# Reading a minibinder's interface with an IrrE-like protein

The binder covers a run of β-strands, with neighbouring loops and helices, on an IrrE N-terminal-like domain-containing protein from Nostocaceae. This surface mixes exposed backbone, hydrophobic patches and charged side chains.

The target sequence: MATVQDSLVIANPLPSGDGYTWTLASRLGEMILEIEAQFGKRDRSWTILGIEFCDTGPQTWFPGDCGHIIIQLGLSAREDLVQALFQLAHESVHLLDPVVYNFGTVLEEGLATHFSLQYIKEFHPHYTTSDPKYAAAARLAAHLLDINPTAIKELRSRGIKIAEISASQLLAVCPKLPKSIVLALVTPFHDWIE

The starting minibinder, 92 residues long: SDNFDPAEKKIAEGVVEYLEIRLSKDRPSKVETFLPNLPDGSTREDRKRFVAYLRKKFDELVERFKAEGQLSDEAPQLDELLSNLQEFLNSN

A model of the two together, with the target as the first chain:
């Protein structure tokens, strides 16, 4: 498997034969297409400028308060392809409904972790997250998606942002979801005790 | 003049604003690598033009901040990143 360093410097021809892929930036484009297919189109009022490796990552950063996004990956991921792809896939889900001054819910962090675990299986079939809180959130999000794979897409098509989905809205699209799981999913992630 | 389609222009203008923030003396964050987003389907010539535009704007910003005494100490790292992107595109 190619290292992250190889992925950063290697350009691959486009299928058309005219042009090249960027390494991680091209993979971000592919991730966005997958996420939009599952969960609906991202908020295109935001312009994604690129990817940084920096000491504040992984996270999203909003430079200048002008509708711009930088995805920040951790410095340790610079030479670890699996970690870089896992972090990038996680952060890409937050591009659907970006939140500048607030905390994501258990649902949003769970969706991000669930997607990243599914994405990374192609590259590392036995990859697991070491953070039990994110792992637990991912299991709750997966349970929701097992019951109704289009639940998030349906809610977002009504103009509801992921971080703003209420318990009653979840129950409306997933009436069989246990109430304890519904209440957990709508809890702010930072406040949640798994 | 800069002959960008609307999607390229929006990204290019945003990256210039990002560079202005990063080149200011008041930006203490450590940055080791920056990979600009590019429009899907961009050709190699489109990418060369895009990076050449960024290089030009970067150089203008560096000279401005030098004259103002406001240039970030991260400017050499960003200069190297842009040069590496240019070299990468030129060498395929």
């Amino acid at each position: 498997m190619a290292t992250v360093q190889d992925s950063l410097v290697i350009a691959n021809p486009l299928p058309s034969g005219d042009g090249y892929t960027w390494t991680l930036a091209s993979r971000l484009g592919e991730m966005i297409l997958e996420i939009e297919a599952q969960f609906g189109k991202r908020d295109r009022s935001w312009t994604i400028l690129g990817i940084e490796f920096c000491d504040t990552g992984p996270q999203t950063w909003f430079p200048g308060d002008c509708g711009h996004i930088i995805i920040q990956l951790g410095l340790s991921a610079r030479e670890d392809l699996v970690q870089a792809l896992f972090q990038l896939a996680h952060e890409s889900v937050h591009l659907l409904d970006p939140v500048v001054y607030n905390f994501g819910t258990v649902l949003e962090e769970g969706l991000a972790t669930h997607f990243s675990l599914q994405y990374i299986k192609e590259f590392h079939p036995h990859y697991t997250t070491s953070d039990p809180k994110y792992a637990a959130a991912a299991r709750l999000a997966a349970h929701l998606l097992d019951i109704n794979p289009t639940a998030i897409k349906e809610l977002r098509s009504r103009g509801i942002k992921i971080a703003e989905i209420s318990a009653s809205q979840l129950l409306a699209v997933c009436p069989k979801l246990p109430k304890s799981i519904v209440l957990a999913l709508v809890t702010p992630f930072h406040d949640w005790i798994e | 003049s800069d002959n960008f389609d609307p999607a390229e222009k929006k990204i290019a203008e945003g990256v210039v604003e990002y560079l202005e923030i990063r080149l200011s003396k008041d930006r203490p964050s450590k940055v080791e690598t920056f990979l600009p987003n590019l429009p899907d389907g961009s050709t190699r010539e489109d990418r060369k033009r895009f990076v050449a535009y960024l290089r030009k704007k970067f150089d203008e910003l560096v000279e401005r901040f030098k004259a103002e005494g406001q240039l970030s100490d991260e400017a050499p790292q960003l200069d190297e990143l842009l040069s590496n992107l240019q070299e990468f595109l030129n060498s395929n």

All structures and binding effects described here are computed, not measured in a laboratory. Each trial alters the parent sequence, meaning the best design so far, and is compared with it.

## The helices and the binder's strand

Trial 1. Binder G14, in helix 1, only grazes target L49 and H68. Is binding diminished by G14→Q?

Prediction: Yes, greatly diminished. No reliable bound arrangement emerges. Perhaps the helix lies too close to the target here to fit a glutamine side chain.

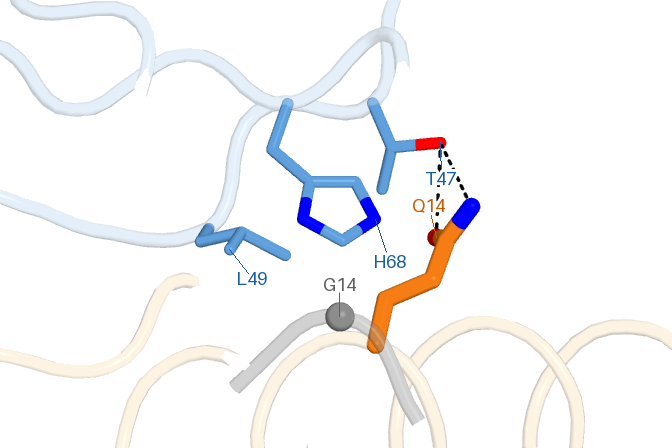
G14→Q beside target T47, L49 and H68, with the old side chain gray, the new one orange and target residues blue. Here and below, any dashes link polar atoms that lie close in one sampled model; some don't hold up in repeat predictions, and the text doesn't count them.

Trial 2. Binder R44, in helix 2, has no lasting contact with the target. Is the effect of R44→W on affinity positive, negative or null?

Prediction: Negative. The binder's placement becomes uncertain, and no lost contact explains why.

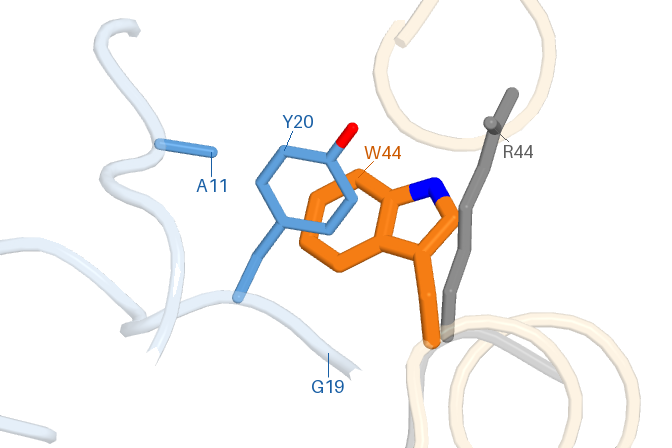
R44→W, laid onto the parent's pose, with target A11, G19 and Y20.

Trial 3. V31, on the binder's strand, rests against target E52. Does the V31→E variant bind more poorly than the parent sequence?

Prediction: Yes, far more poorly. It finds no convincing position on the target, possibly because the new carboxylate and target E52 repel each other.

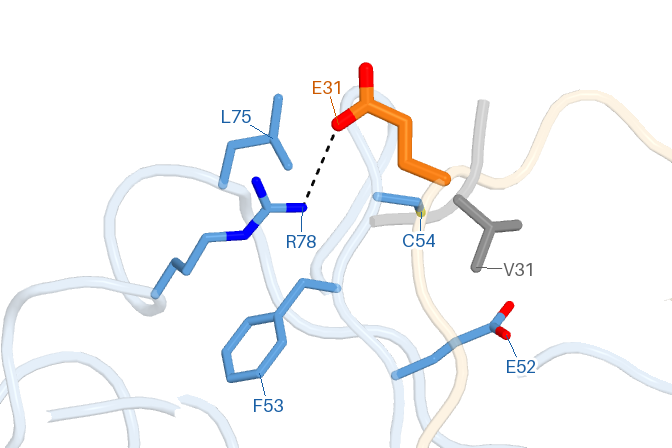
V31→E with target E52, F53, C54, L75 and R78.

Trial 4. Binder R22, in helix 1, forms a salt bridge with target E52 and leans on W61. Does R22→K weaken or strengthen the grip?

Prediction: It weakens it, leaving the docking in doubt. Lysine keeps the charge, so arginine's flat guanidinium group may matter: it can pair with a carboxylate while lying against an aromatic ring.

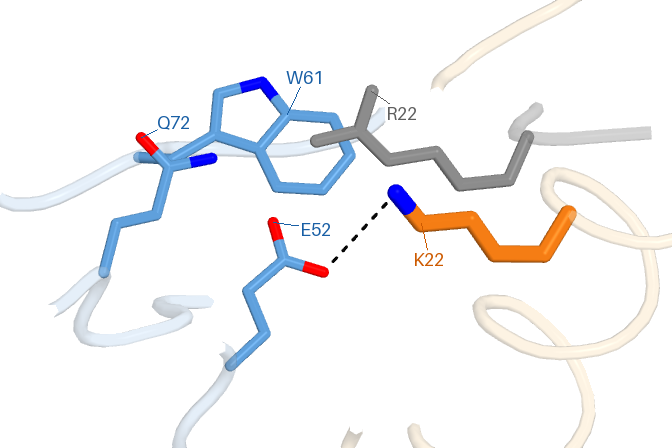
R22→K with target E52, W61 and Q72.

## The strand and the loop that follows it

Trial 5. Binder L38, in the loop after the strand, makes no consistent target contact. What happens to affinity with L38→Y?

Prediction: It holds about steady. The tyrosine reaches target W22, apparently to little benefit, and the replacement is not kept.

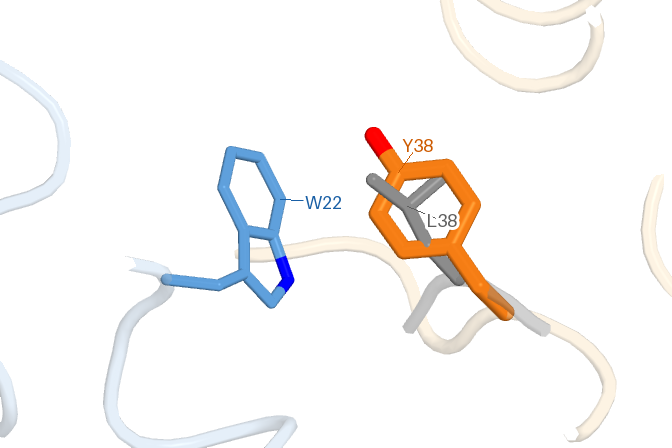
L38→Y with target W22.

Trial 6. F34, on the binder's strand, lies against target G50 and I70. Is binding diminished by F34→M?

Prediction: Yes, sharply, and no trustworthy complex results. Glycine leaves a shallow space on the target that a flat ring probably covers better than a flexible methionine.

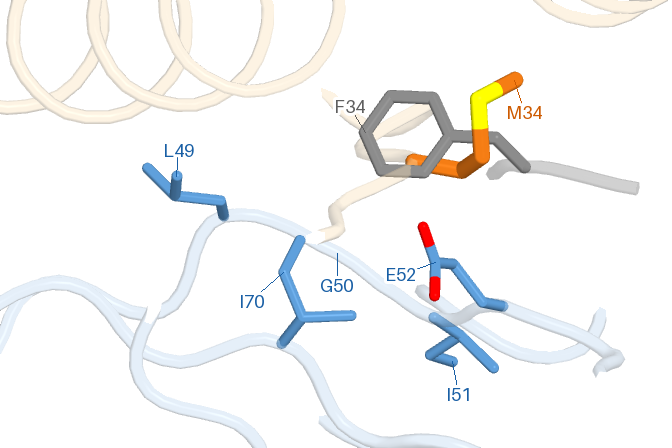
F34→M, laid onto the parent's pose, with target L49, G50, I51, E52 and I70.

Trial 7. L35, on the binder's strand, touches target L8 and L24 and shares a backbone hydrogen bond with I51. Is the effect of L35→I positive, negative or null?

Prediction: Positive, and I35 enters the parent sequence. It keeps the I51 bond and the L24 contact, though not the one with L8. Isoleucine's β-branched side chain favors extended backbone, which may steady the strand pairing.

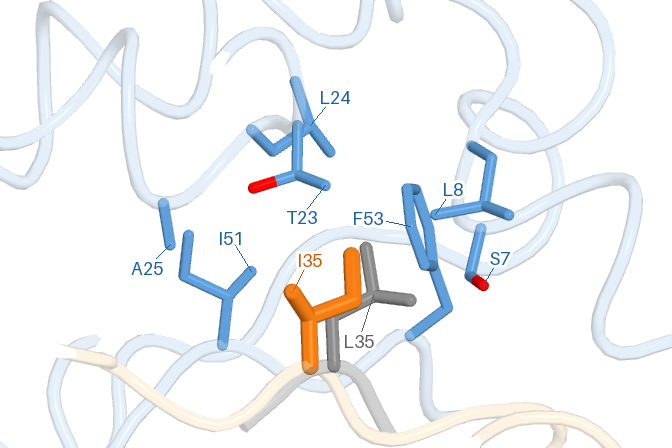
L35→I with target L8, L24, I51 and F53 among the surrounding residues.

## Across the binding face

Trial 8. Binder I11, in helix 1, brushes target T47, I48 and L49, while the strand's V31 rests on target E52. Binder N37, in the loop, touches target I48 and L49 and hydrogen-bonds to both backbones. Binder L81, in helix 3, has no regular target partner. With I11→Y, V31→S, N37→V and L81→I together, is binding poorer than in the parent sequence?

Prediction: No, it is stronger, and all four carry forward. Y11 lies against target T47 and L49 and hydrogen-bonds to the L49 backbone, while S31 hydrogen-bonds to E52. V37 keeps the L49 backbone bond and nestles against I48, G50 and I51. I81 still has no partner.

Elsewhere, binder K10 gains hydrogen bonds to target S45 and H68, but binder E17 loses its bond to H68 and binder R27 leaves target W61. Better packing and polar pairing plausibly contribute, although no single replacement can be credited.

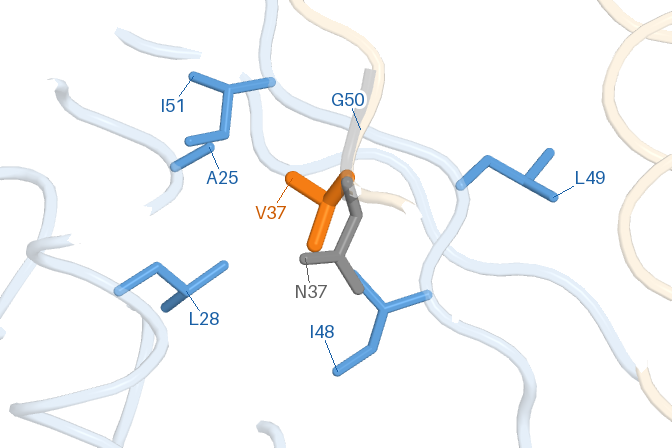
N37→V with target A25, L28, I48, L49, G50 and I51.

Trial 9. In helix 1, binder K10 engages target S45, T47, G67 and H68, and binder Y18 hydrogen-bonds to target E52 while touching W61 and I70. Binder R44 has no stable target contact, and binder F88, in helix 3, meets target A11. What happens to affinity with K10→R, Y18→H, R44→K and F88→W together?

Prediction: It falls steeply, with no dependable binding mode, and none of the four is kept. Losing the tyrosine's contacts is a plausible cause, but the replacements cannot be separated.

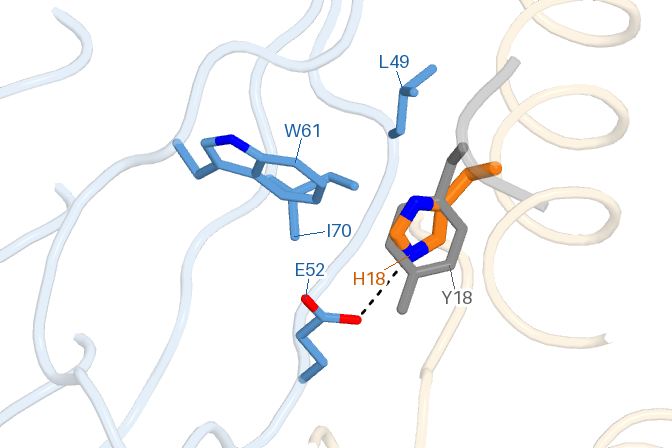
Y18→H with target L49, E52, W61 and I70.

## The middle of the strand

Trial 10. In the current parent sequence, T33 on the binder's strand sits against target F53. Is binding diminished by T33→G?

Prediction: No, it is enhanced, and G33 is kept. Its backbone hydrogen-bonds to that of F53. Glycine usually destabilizes strands, but here removing the side chain may let the two chains settle together.

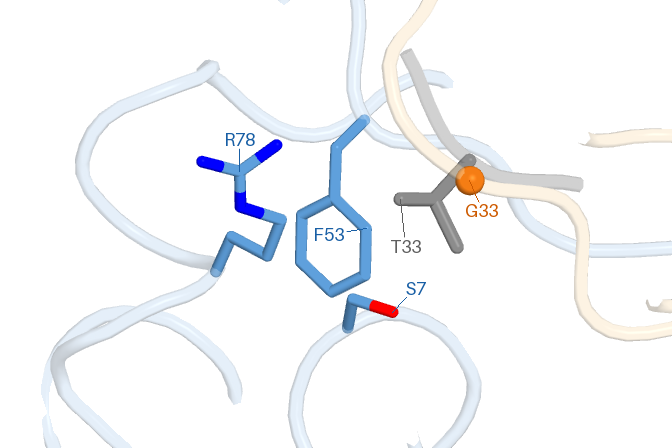
T33→G with target S7, F53 and R78.

Trial 11. Binder F34, now next to a glycine, still covers target G50 and I70. In this setting, is the effect of F34→M positive, negative or null?

Prediction: Negative. The methionine contacts target E52 instead. Binder S31 gains a bond to the target's F53 backbone, while binder V15 loses touch with target L49. Losses in two backgrounds suggest that the ring suits this site better.

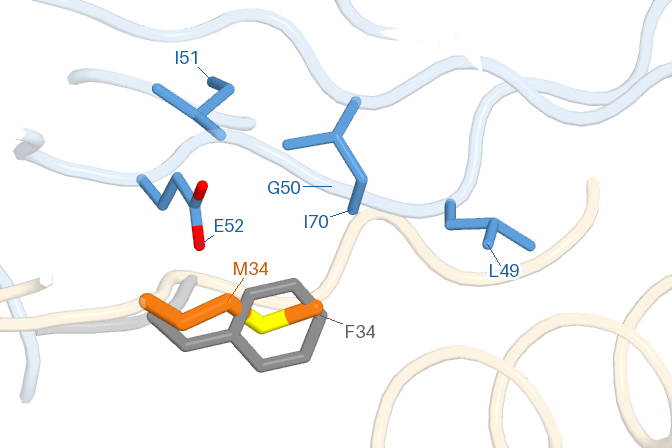
F34→M with target L49, G50, I51, E52 and I70.

## The loop and helix 1

Trial 12. Binder L38, in the loop, still lacks a steady target partner. Does L38→F weaken or strengthen the grip?

Prediction: It strengthens it, and F38 joins the parent sequence. The contacts do not explain this, or why tyrosine made little difference in an earlier parent. F38 has no persistent target contact, and binder Y11 and G33 lose their hydrogen bonds to target L49 and F53, respectively.

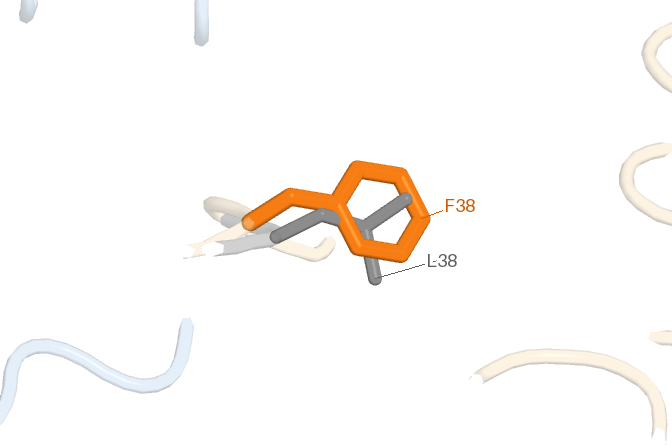
L38→F, with no target residue near enough to be drawn.

Trial 13. Binder V37, in the loop, fits against target L28, I48, G50 and I51, with a backbone bond to L49. Does the V37→L variant bind more poorly than the parent sequence?

Prediction: Yes, so valine stays. Leucine retains target L28, I48 and the L49 bond, but trades G50 and I51 for A25. New contacts from binder I21, K30 and S31 to target P63, D55 and E52 do not compensate. The longer side chain probably fits less snugly against the target's strand.

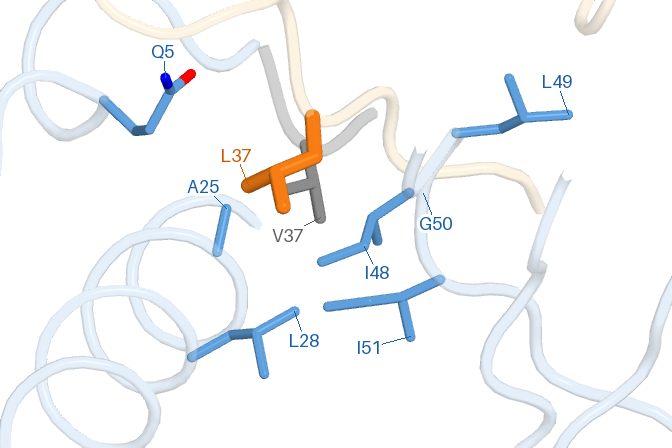
V37→L with target A25, L28 and I48 through I51 among the surrounding residues.

Trial 14. Binder D40, in the loop, forms a salt bridge with the target's R44. What happens to affinity with D40→S?

Prediction: It stays about level, and D40 remains. The bridge disappears, while binder Y11 regains its bond to target L49 and binder I21 touches target P63. Either these gains offset the loss or the bridge contributes little.

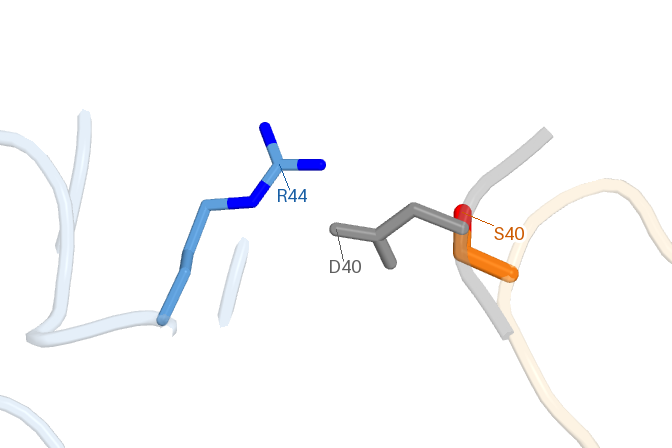
D40→S with target R44.

Trial 15. Binder K10, in helix 1, hydrogen-bonds to the backbones of target S45 and C66 and lies along T47, G67 and H68. Its own backbone bonds to H68. Is binding diminished by K10→N?

Prediction: No, it is comparable, and K10 remains. Asparagine keeps the H68 contacts and forms hydrogen bonds to T47 and H68, so one polar network seems to substitute for another.

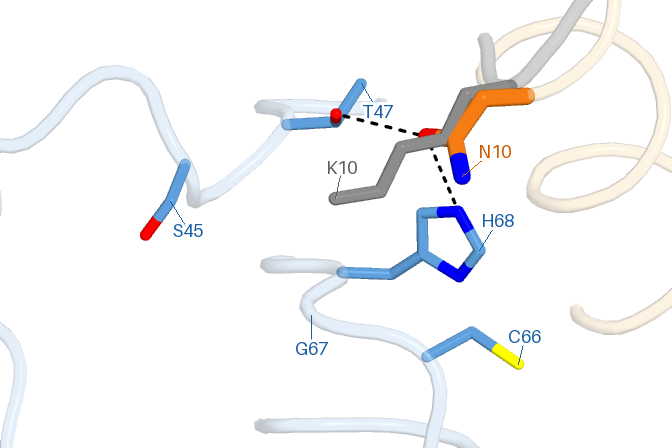
K10→N with target S45, T47, C66, G67 and H68.

## The whole interface

The best design comes from trial 12 and is predicted to bind far better than the start. It carries I11→Y, V31→S, T33→G, L35→I, N37→V, L38→F and L81→I.

Its sequence: SDNFDPAEKKYAEGVVEYLEIRLSKDRPSKSEGFIPVFPDGSTREDRKRFVAYLRKKFDELVERFKAEGQLSDEAPQLDEILSNLQEFLNSN

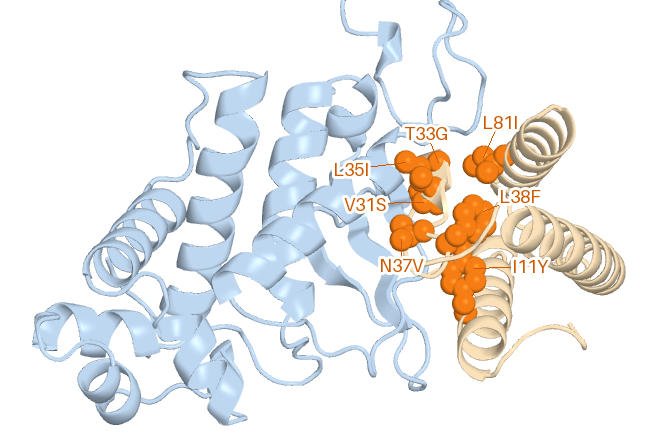
The final complex, with the target pale blue, the binder pale orange and side chains that differ from the start as orange spheres.

What does this target want from a binder? The predictions favor a strand that pairs with the backbone of target I51 and F53, here through binder I35 and E32. Along that strand and the following loop, they prefer glycine at 33, an aromatic ring at 34 over target G50, and β-branched hydrophobic residues at 35 and 37. Phenylalanine at 38 is also favored, for reasons that remain unclear.

On helix 1, the modelled interface rests on Y18 and R22 around target E52 and W61, with Y11 and V15 against target L49. The support for Y11, like that for S31 and I81, comes only from a combined trial. Binder position 10 accepts lysine or asparagine, and position 40 aspartate or serine.

The predictions argue against glutamine in place of the tiny G14, lysine at 22, a negative charge at 31, methionine at 34, leucine at 37 and tryptophan at binder position 44.